# Fitting a nanobody to a sugar transporter subunit

How does a binder grip a surface where greasy side chains sit among acids? Covering a leucine or valine can pay off, but stripping water from a neighboring aspartate has a cost. Glycines complicate matters by offering little except backbone. All of these features meet at one site on our target, the PTS glucose/sucrose transporter subunit IIB from Streptomycetaceae. The structures and binding outcomes here are all computed, not measured.

Target sequence: MASKAEKIVAGLGGLDNIEEVEGCITRLRTEVVDPSLVDEAALKAAGAHGVVKMGTAIQVVIGTDADPIAAEIEDLM

Starting nanobody: QVQLVETGGGLVQPGGSLRLSCTASGFRFIFYILNWVRQAPGKGLEWLSRIGPGEGGTKYADSVKGRFTISRDNAKNTLYLQMNSLQPDDTAVYFCARGVGPPSGSEGAFKSWGQGTQVTVSS

Predicted starting complex, target first:
Amino acid sequence: MASKAEKIVAGLGGLDNIEEVEGCITRLRTEVVDPSLVDEAALKAAGAHGVVKMGTAIQVVIGTDADPIAAEIEDLM
Amino acid sequence: QVQLVETGGGLVQPGGSLRLSCTASGFRFIFYILNWVRQAPGKGLEWLSRIGPGEGGTKYADSVKGRFTISRDNAKNTLYLQMNSLQPDDTAVYFCARGVGPPSGSEGAFKSWGQGTQVTVSS
Repeated sequence: MASKAEKIVAGLGGLDNIEEVEGCITRLRTEVVDPSLVDEAALKAAGAHGVVKMGTAIQVVIGTDADPIAAEIEDLM
Repeated sequence: QVQLVETGGGLVQPGGSLRLSCTASGFRFIFYILNWVRQAPGKGLEWLSRIGPGEGGTKYADSVKGRFTISRDNAKNTLYLQMNSLQPDDTAVYFCARGVGPPSGSEGAFKSWGQGTQVTVSS
């Protein structure tokens, strides 16, 4: 079964679409190559409470597990 | 090392069908966008289709929409292209490619390519 981190990677458009990721309290702060590949419905299904798009900067509000999830994503990279 | 190997090309008659396969190794297949691209003799690269990571959504170029179907088998690390209703101008070398691809950029954004498989449509 896909982990929460793996589901979030898919919702962000896969590992080639993710340039940077870091945890910030309840948010993943990400930089992506193509924001049109970000699937908000998939991110919400993965447990995100919200998604904020500001150009190529994508913030995913996921809750207090943001830091460990960011670390898991970095390990996949 | 990243490898993509296309198979399934060959000679078919107009109206025929082929299924291409692309076997991937050296990367975590399920996490990546995968693409089919072709190059006809004497022409540039033409992006055909992409499939998102996981069981992700598909997109197609208008030239193949309705005739070609992209799919992936993540357990086998294999990408497929089912090509139906083939015509002579579908003759090309077909490549699978890893990367974000043209809807947001150029074909030069692909990170990895296979060596290609030849499809020839001729009576």

Residues are numbered sequentially along each chain, without an antibody numbering scheme. The nanobody's binding loops are CDR1, CDR2 and CDR3, and every mutation is in the binder. Each mutant is built from and compared with the working design, the best one so far.

Mutant 1. If G54T/G57P is made, binding is predicted to be far better. Neither CDR2 glycine has a steady contact with the target. The new T54 rests against target A10 and A42 and hydrogen-bonds to D39, while P57 meets target L37 and D39. Threonine's methyl and hydroxyl groups plausibly suit this mixed patch, and replacing glycines may also stiffen the loop, though the two contributions cannot be separated. The gain comes despite losses elsewhere, including the salt bridge from binder R98 to target D16. Both mutations are carried forward.

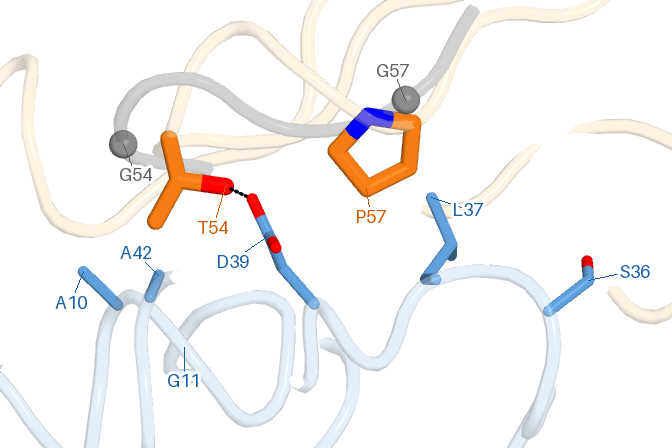
G54T/G57P near target A10, L37, D39 and A42, with the old binder laid onto the new pose, old side chains in gray, new ones in orange and target residues in blue. Dashes in these pictures mark polar contacts in a single prediction; only those that persist from model to model count as bonds in the text.

Mutant 2. The F31I/R98H variant is predicted to engage the target less strongly than the working design. In CDR1, F31 touches target E6, V9, L15 and L76. Isoleucine keeps the backbone hydrogen bond to L15 but loses the packing against L15 and L76, perhaps because it is shorter and branches close to the backbone. In CDR3, H98 gains a hydrogen bond to target D16, while binder Y32 loses contact with that residue. Either mutation could be responsible, and neither is kept.

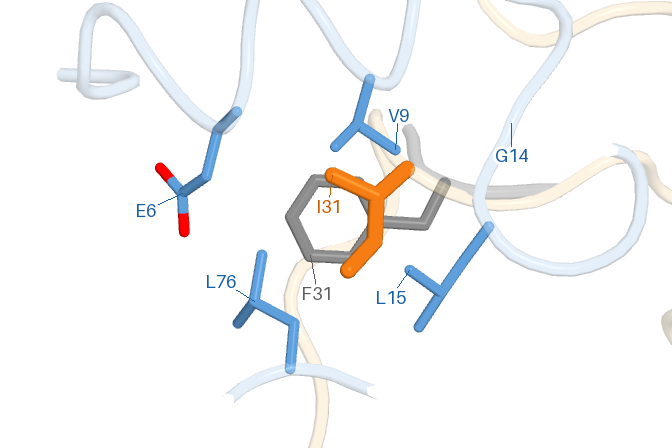
F31I beside target E6, V9, L15 and L76.

Mutant 3. The model suggests that Y32M/I33V leaves affinity far lower than before. Binder Y32 lies against target L15 and D16, whereas methionine only grazes D16. V33 keeps target L37 and adds a backbone hydrogen bond to D16, but gives up G13. Next door, binder F31 loses target V9, L15 and L76, which suggests that the pair unsettles CDR1's fit to the hydrophobic patch. Both are dropped.

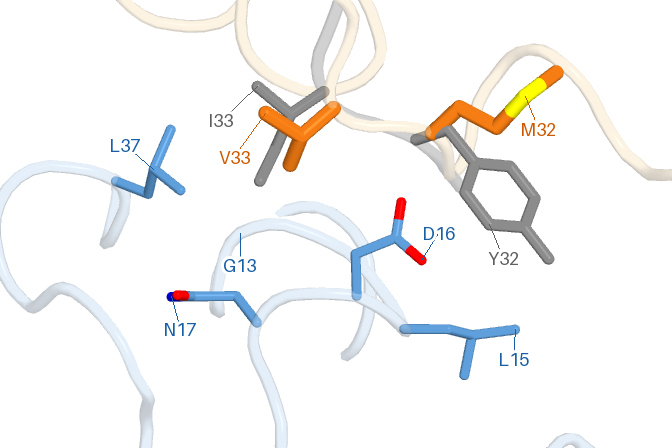
Y32M/I33V with target G13, L15, D16 and L37.

Mutant 4. After V100K, the binder is expected to hold on more loosely than the working design does. At this CDR3 position, lysine touches target D16 and V33 just as valine does, but forms no salt bridge with the aspartate. Binder Y32 also loses target L15, and binder S104 loses target V33. The lysine may bring a charge to the interface without gaining a partner for it. Valine stays.

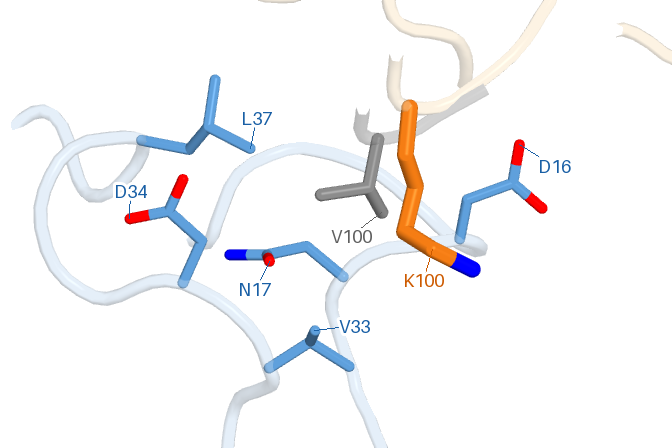
V100K among target D16, N17, V33, D34 and L37.

Mutant 5. F31Y, compared with the working design, produces much looser predicted binding. The tyrosine hydrogen-bonds to target E6 but no longer reaches V9 or L76. Binder R28 loses its salt bridge to target E6, and binder R50 loses its polar links to target D34 and S36. A reasonable inference is that satisfying the added hydroxyl draws the ring away from its nonpolar neighbors. The mutation is discarded.

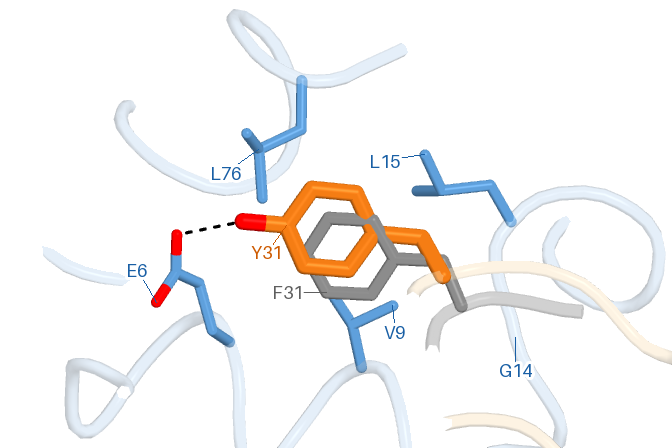
F31Y beside target E6, V9, L15 and L76.

Mutant 6. F31L probably improves binding, according to the model. Leucine touches the same target residues as phenylalanine, E6, V9, L15 and L76, and keeps the backbone hydrogen bond to L15. The contacts alone therefore do not explain the gain, although a smaller, flexible hydrocarbon may fit the patch with less strain. L31 joins the working design.

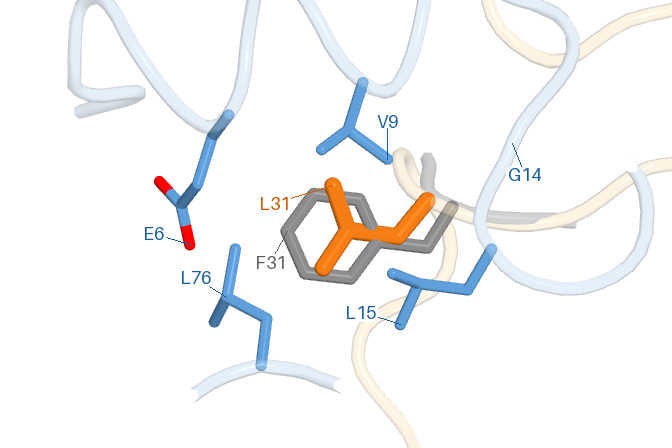
F31L beside target E6, V9, L15 and L76.

Mutant 7. If Y32W/G99N is made, binding is expected to be far poorer. Tryptophan still meets target L15 and D16, and N99 in CDR3 only brushes D16, as glycine does. The differences lie elsewhere: despite some new contacts, binder I33, R50 and V100 lose their links to target G13, S36 and D16, respectively. Added bulk at either position may shift the loops. Neither mutation is kept.

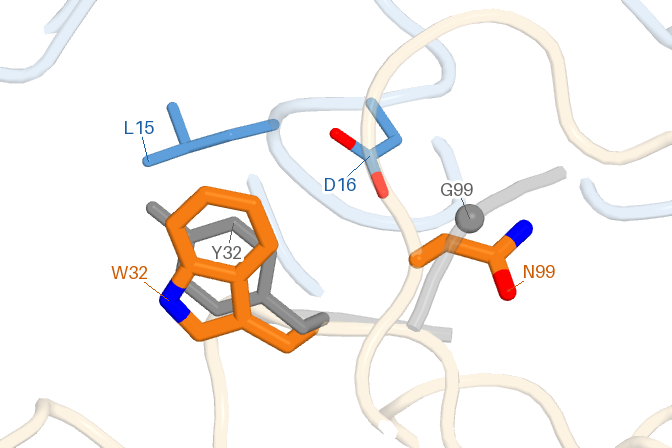
Y32W/G99N with target L15 and D16.

Mutant 8. The Y32K/P57S variant is modelled as engaging the target far less strongly than the working design. Lysine makes only glancing contact with target L15 and D16, which the tyrosine lies against, and serine loses proline's contact with target L37. Binder R98 regains its salt bridge to target D16, apparently without making up for the lost packing in CDR1 and CDR2. The working design is unchanged.

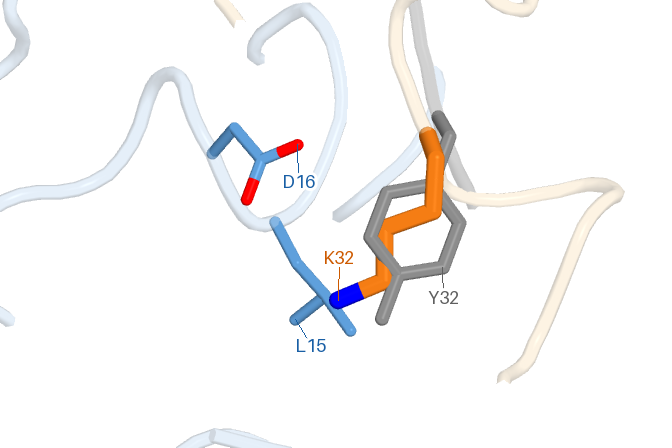
Y32K with target L15 and D16.

Mutant 9. The model suggests that L31F/P57T leaves affinity much lower than before. The restored phenylalanine misses target L76, while T57 keeps proline's contact with target L37 and adds D39. L31F simply undoes mutant 6, so the larger drop here suggests that P57T also costs something. Its contacts do not show why, but proline's rigidity may matter. Both mutations are dropped.

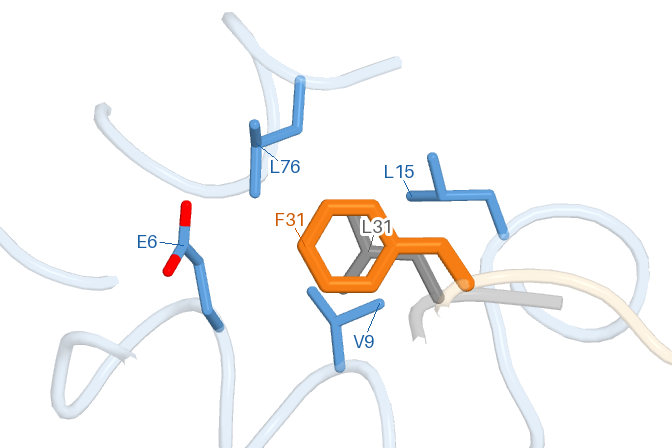
L31F beside target E6, V9, L15 and L76.

Mutant 10. After R28P/E55G, the binder is predicted to hold on about as tightly as the working design does. Proline gives up the salt bridge from R28 in CDR1 to target E6, and position 55 in CDR2 has no lasting contact before or after. The bridge may be worth little, as is common for charge pairs exposed to water, or E55G may offset its loss. The pair is not adopted.

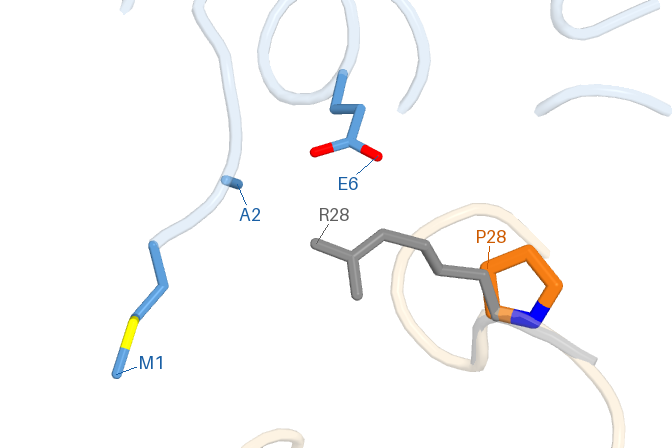
R28P near target M1, A2 and E6.

Mutant 11. I33T/P102R, compared with the working design, produces tighter predicted binding. Isoleucine leans on target G13 and L37. Threonine keeps the L37 contact and hydrogen-bonds to the backbone of G13, a natural way to engage a residue with no side chain. Binder P57 also picks up target D39, and binder V100 adds target N17 and L37. Position 102 in CDR3 has no steady contact either way, so T33 is the easier explanation, but an indirect effect of R102 remains possible. Both are carried forward.

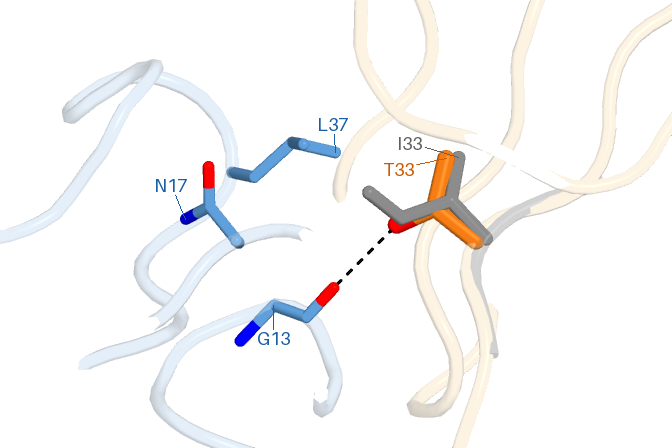
I33T with target G13, N17 and L37.

Mutant 12. R50K/T54I is predicted to impair binding severely. In CDR2, R50 forms a salt bridge with target D34, hydrogen-bonds to S36 and touches L37. Lysine keeps only the L37 contact, despite having the same charge. I54 retains target A10 but loses A42 and the hydrogen bond to D39, and binder P57 loses its contacts too. Both mutations remove polar links that may position the loop, and neither is kept.

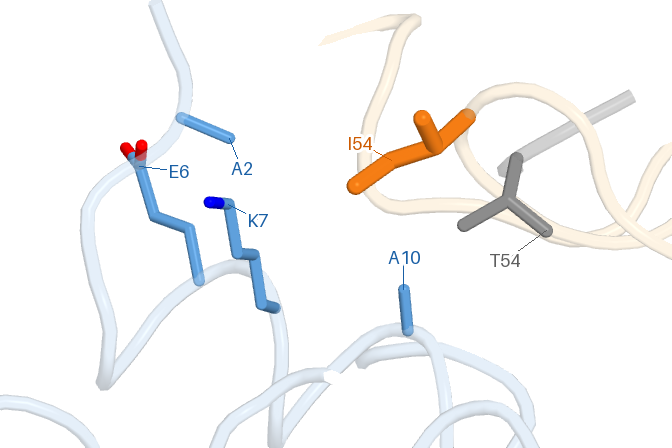
T54I near target A2, E6, K7 and A10, with the old binder laid onto the new pose.

Mutant 13. If R28P/T33V is made, binding is expected to be poorer. Valine has nearly threonine's shape and still touches target L37, but it lacks the hydroxyl and loses the hydrogen bond to G13. P28 again gives up target E6, and binder L31 loses target L76. Since R28P is tolerated in mutant 10, suspicion falls on the missing hydroxyl, though neither mutation is tested alone. Both are discarded.

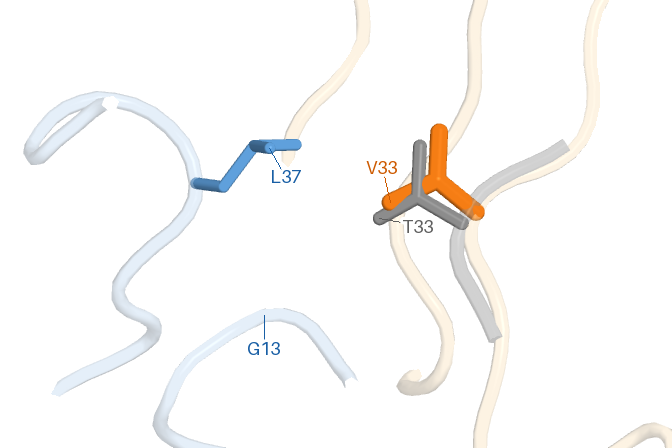
T33V with target G13 and L37.

Mutant 14. The Y32R/T54I variant is computed to engage the target far less strongly than the working design. Arginine keeps tyrosine's contacts with target L15 and D16 and even adds a salt bridge to D16. I54, however, again loses target A42 and the hydrogen bond to D39, while binder P57 loses target L37. The echo of mutant 12 points toward T54I without clearing Y32R. The working design stands.

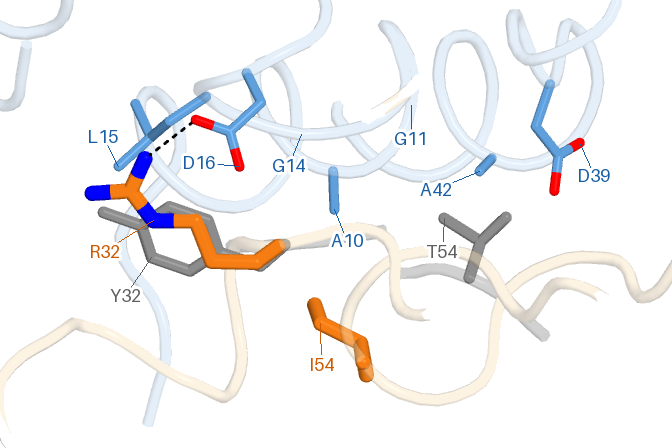
Y32R/T54I with target A10, L15, D16, D39 and A42.

Mutant 15. The model suggests that G105S leaves affinity about where it was. Neither glycine nor serine makes a steady target contact from this part of CDR3, so a small side chain plausibly changes little. Glycine is retained.

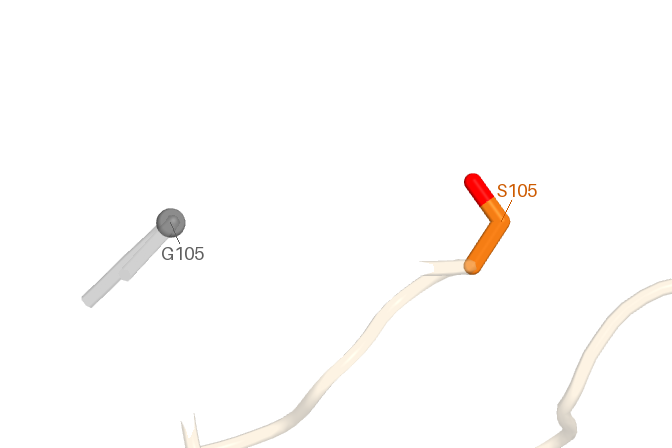
G105S, with the old binder laid onto the new pose and no target residue close enough to draw.

Mutant 16. After L31F/R50I, the binder is predicted to hold on more loosely than the working design does. Phenylalanine misses target V9. I50 keeps target L37 but loses the salt bridge to D34 and the hydrogen bond to S36, both of which binder K59 takes over. That substitution may soften the loss, and because phenylalanine already trails leucine at position 31, the cost of R50I is unclear. Neither is kept.

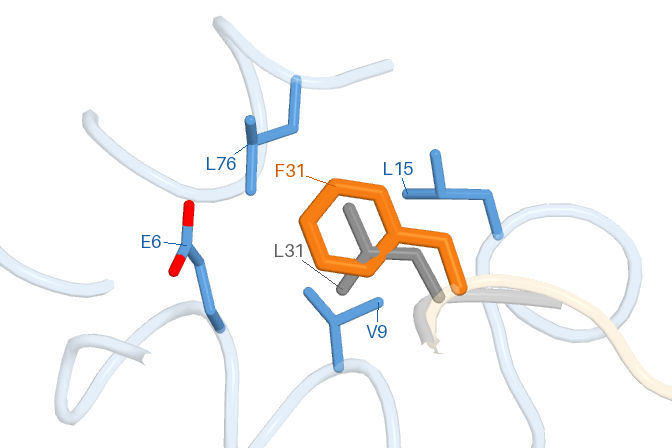
L31F beside target E6, V9, L15 and L76.

The best design overall is mutant 11, which carries F31L/I33T/G54T/G57P/P102R relative to the start. It is predicted to bind far better than the starting nanobody, and its interface is modelled with confidence.

Final sequence: QVQLVETGGGLVQPGGSLRLSCTASGFRFILYTLNWVRQAPGKGLEWLSRIGPTEGPTKYADSVKGRFTISRDNAKNTLYLQMNSLQPDDTAVYFCARGVGRPSGSEGAFKSWGQGTQVTVSS

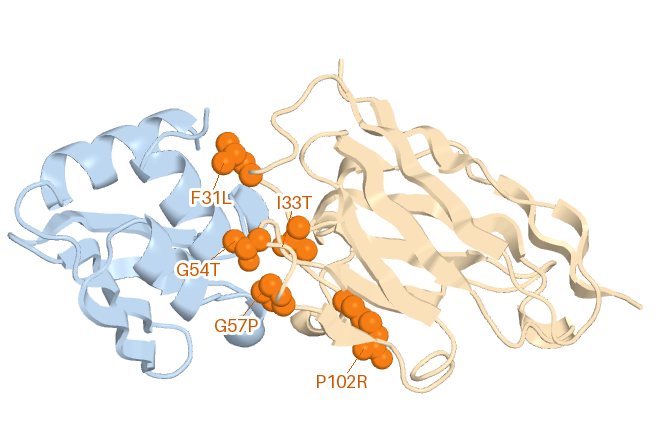
The final complex, with the target in pale blue, the binder in pale orange and side chains that differ from the start as orange spheres.

What does this target want from a binder? In CDR1, the predictions favor leucine at position 31, against target V9, L15 and L76, with a backbone hydrogen bond to L15. They also favor designs with threonine at 33 to reach the backbone of target G13. Tyrosine is the safest choice at 32: every mutant replacing it fares far worse, though each carries a second mutation.

In CDR2, the favored combination is threonine at 54, bonding to target D39 beside A10 and A42, and proline at 57 against target L37. Arginine at 50 supplies polar partners for target D34 and S36, although its individual worth is unresolved. In CDR3, nonpolar valine is preferred to lysine at 100. Binder positions 28, 55 and 105 appear more forgiving.

The predictions argue against tyrosine at 31, against trading the threonine hydroxyls at 33 and 54 for hydrocarbon, and against adding positive charge merely because an acid is nearby. They favor compact side chains that cover the nonpolar patches, with hydroxyls placed where the target can accept a hydrogen bond and the packing stays intact.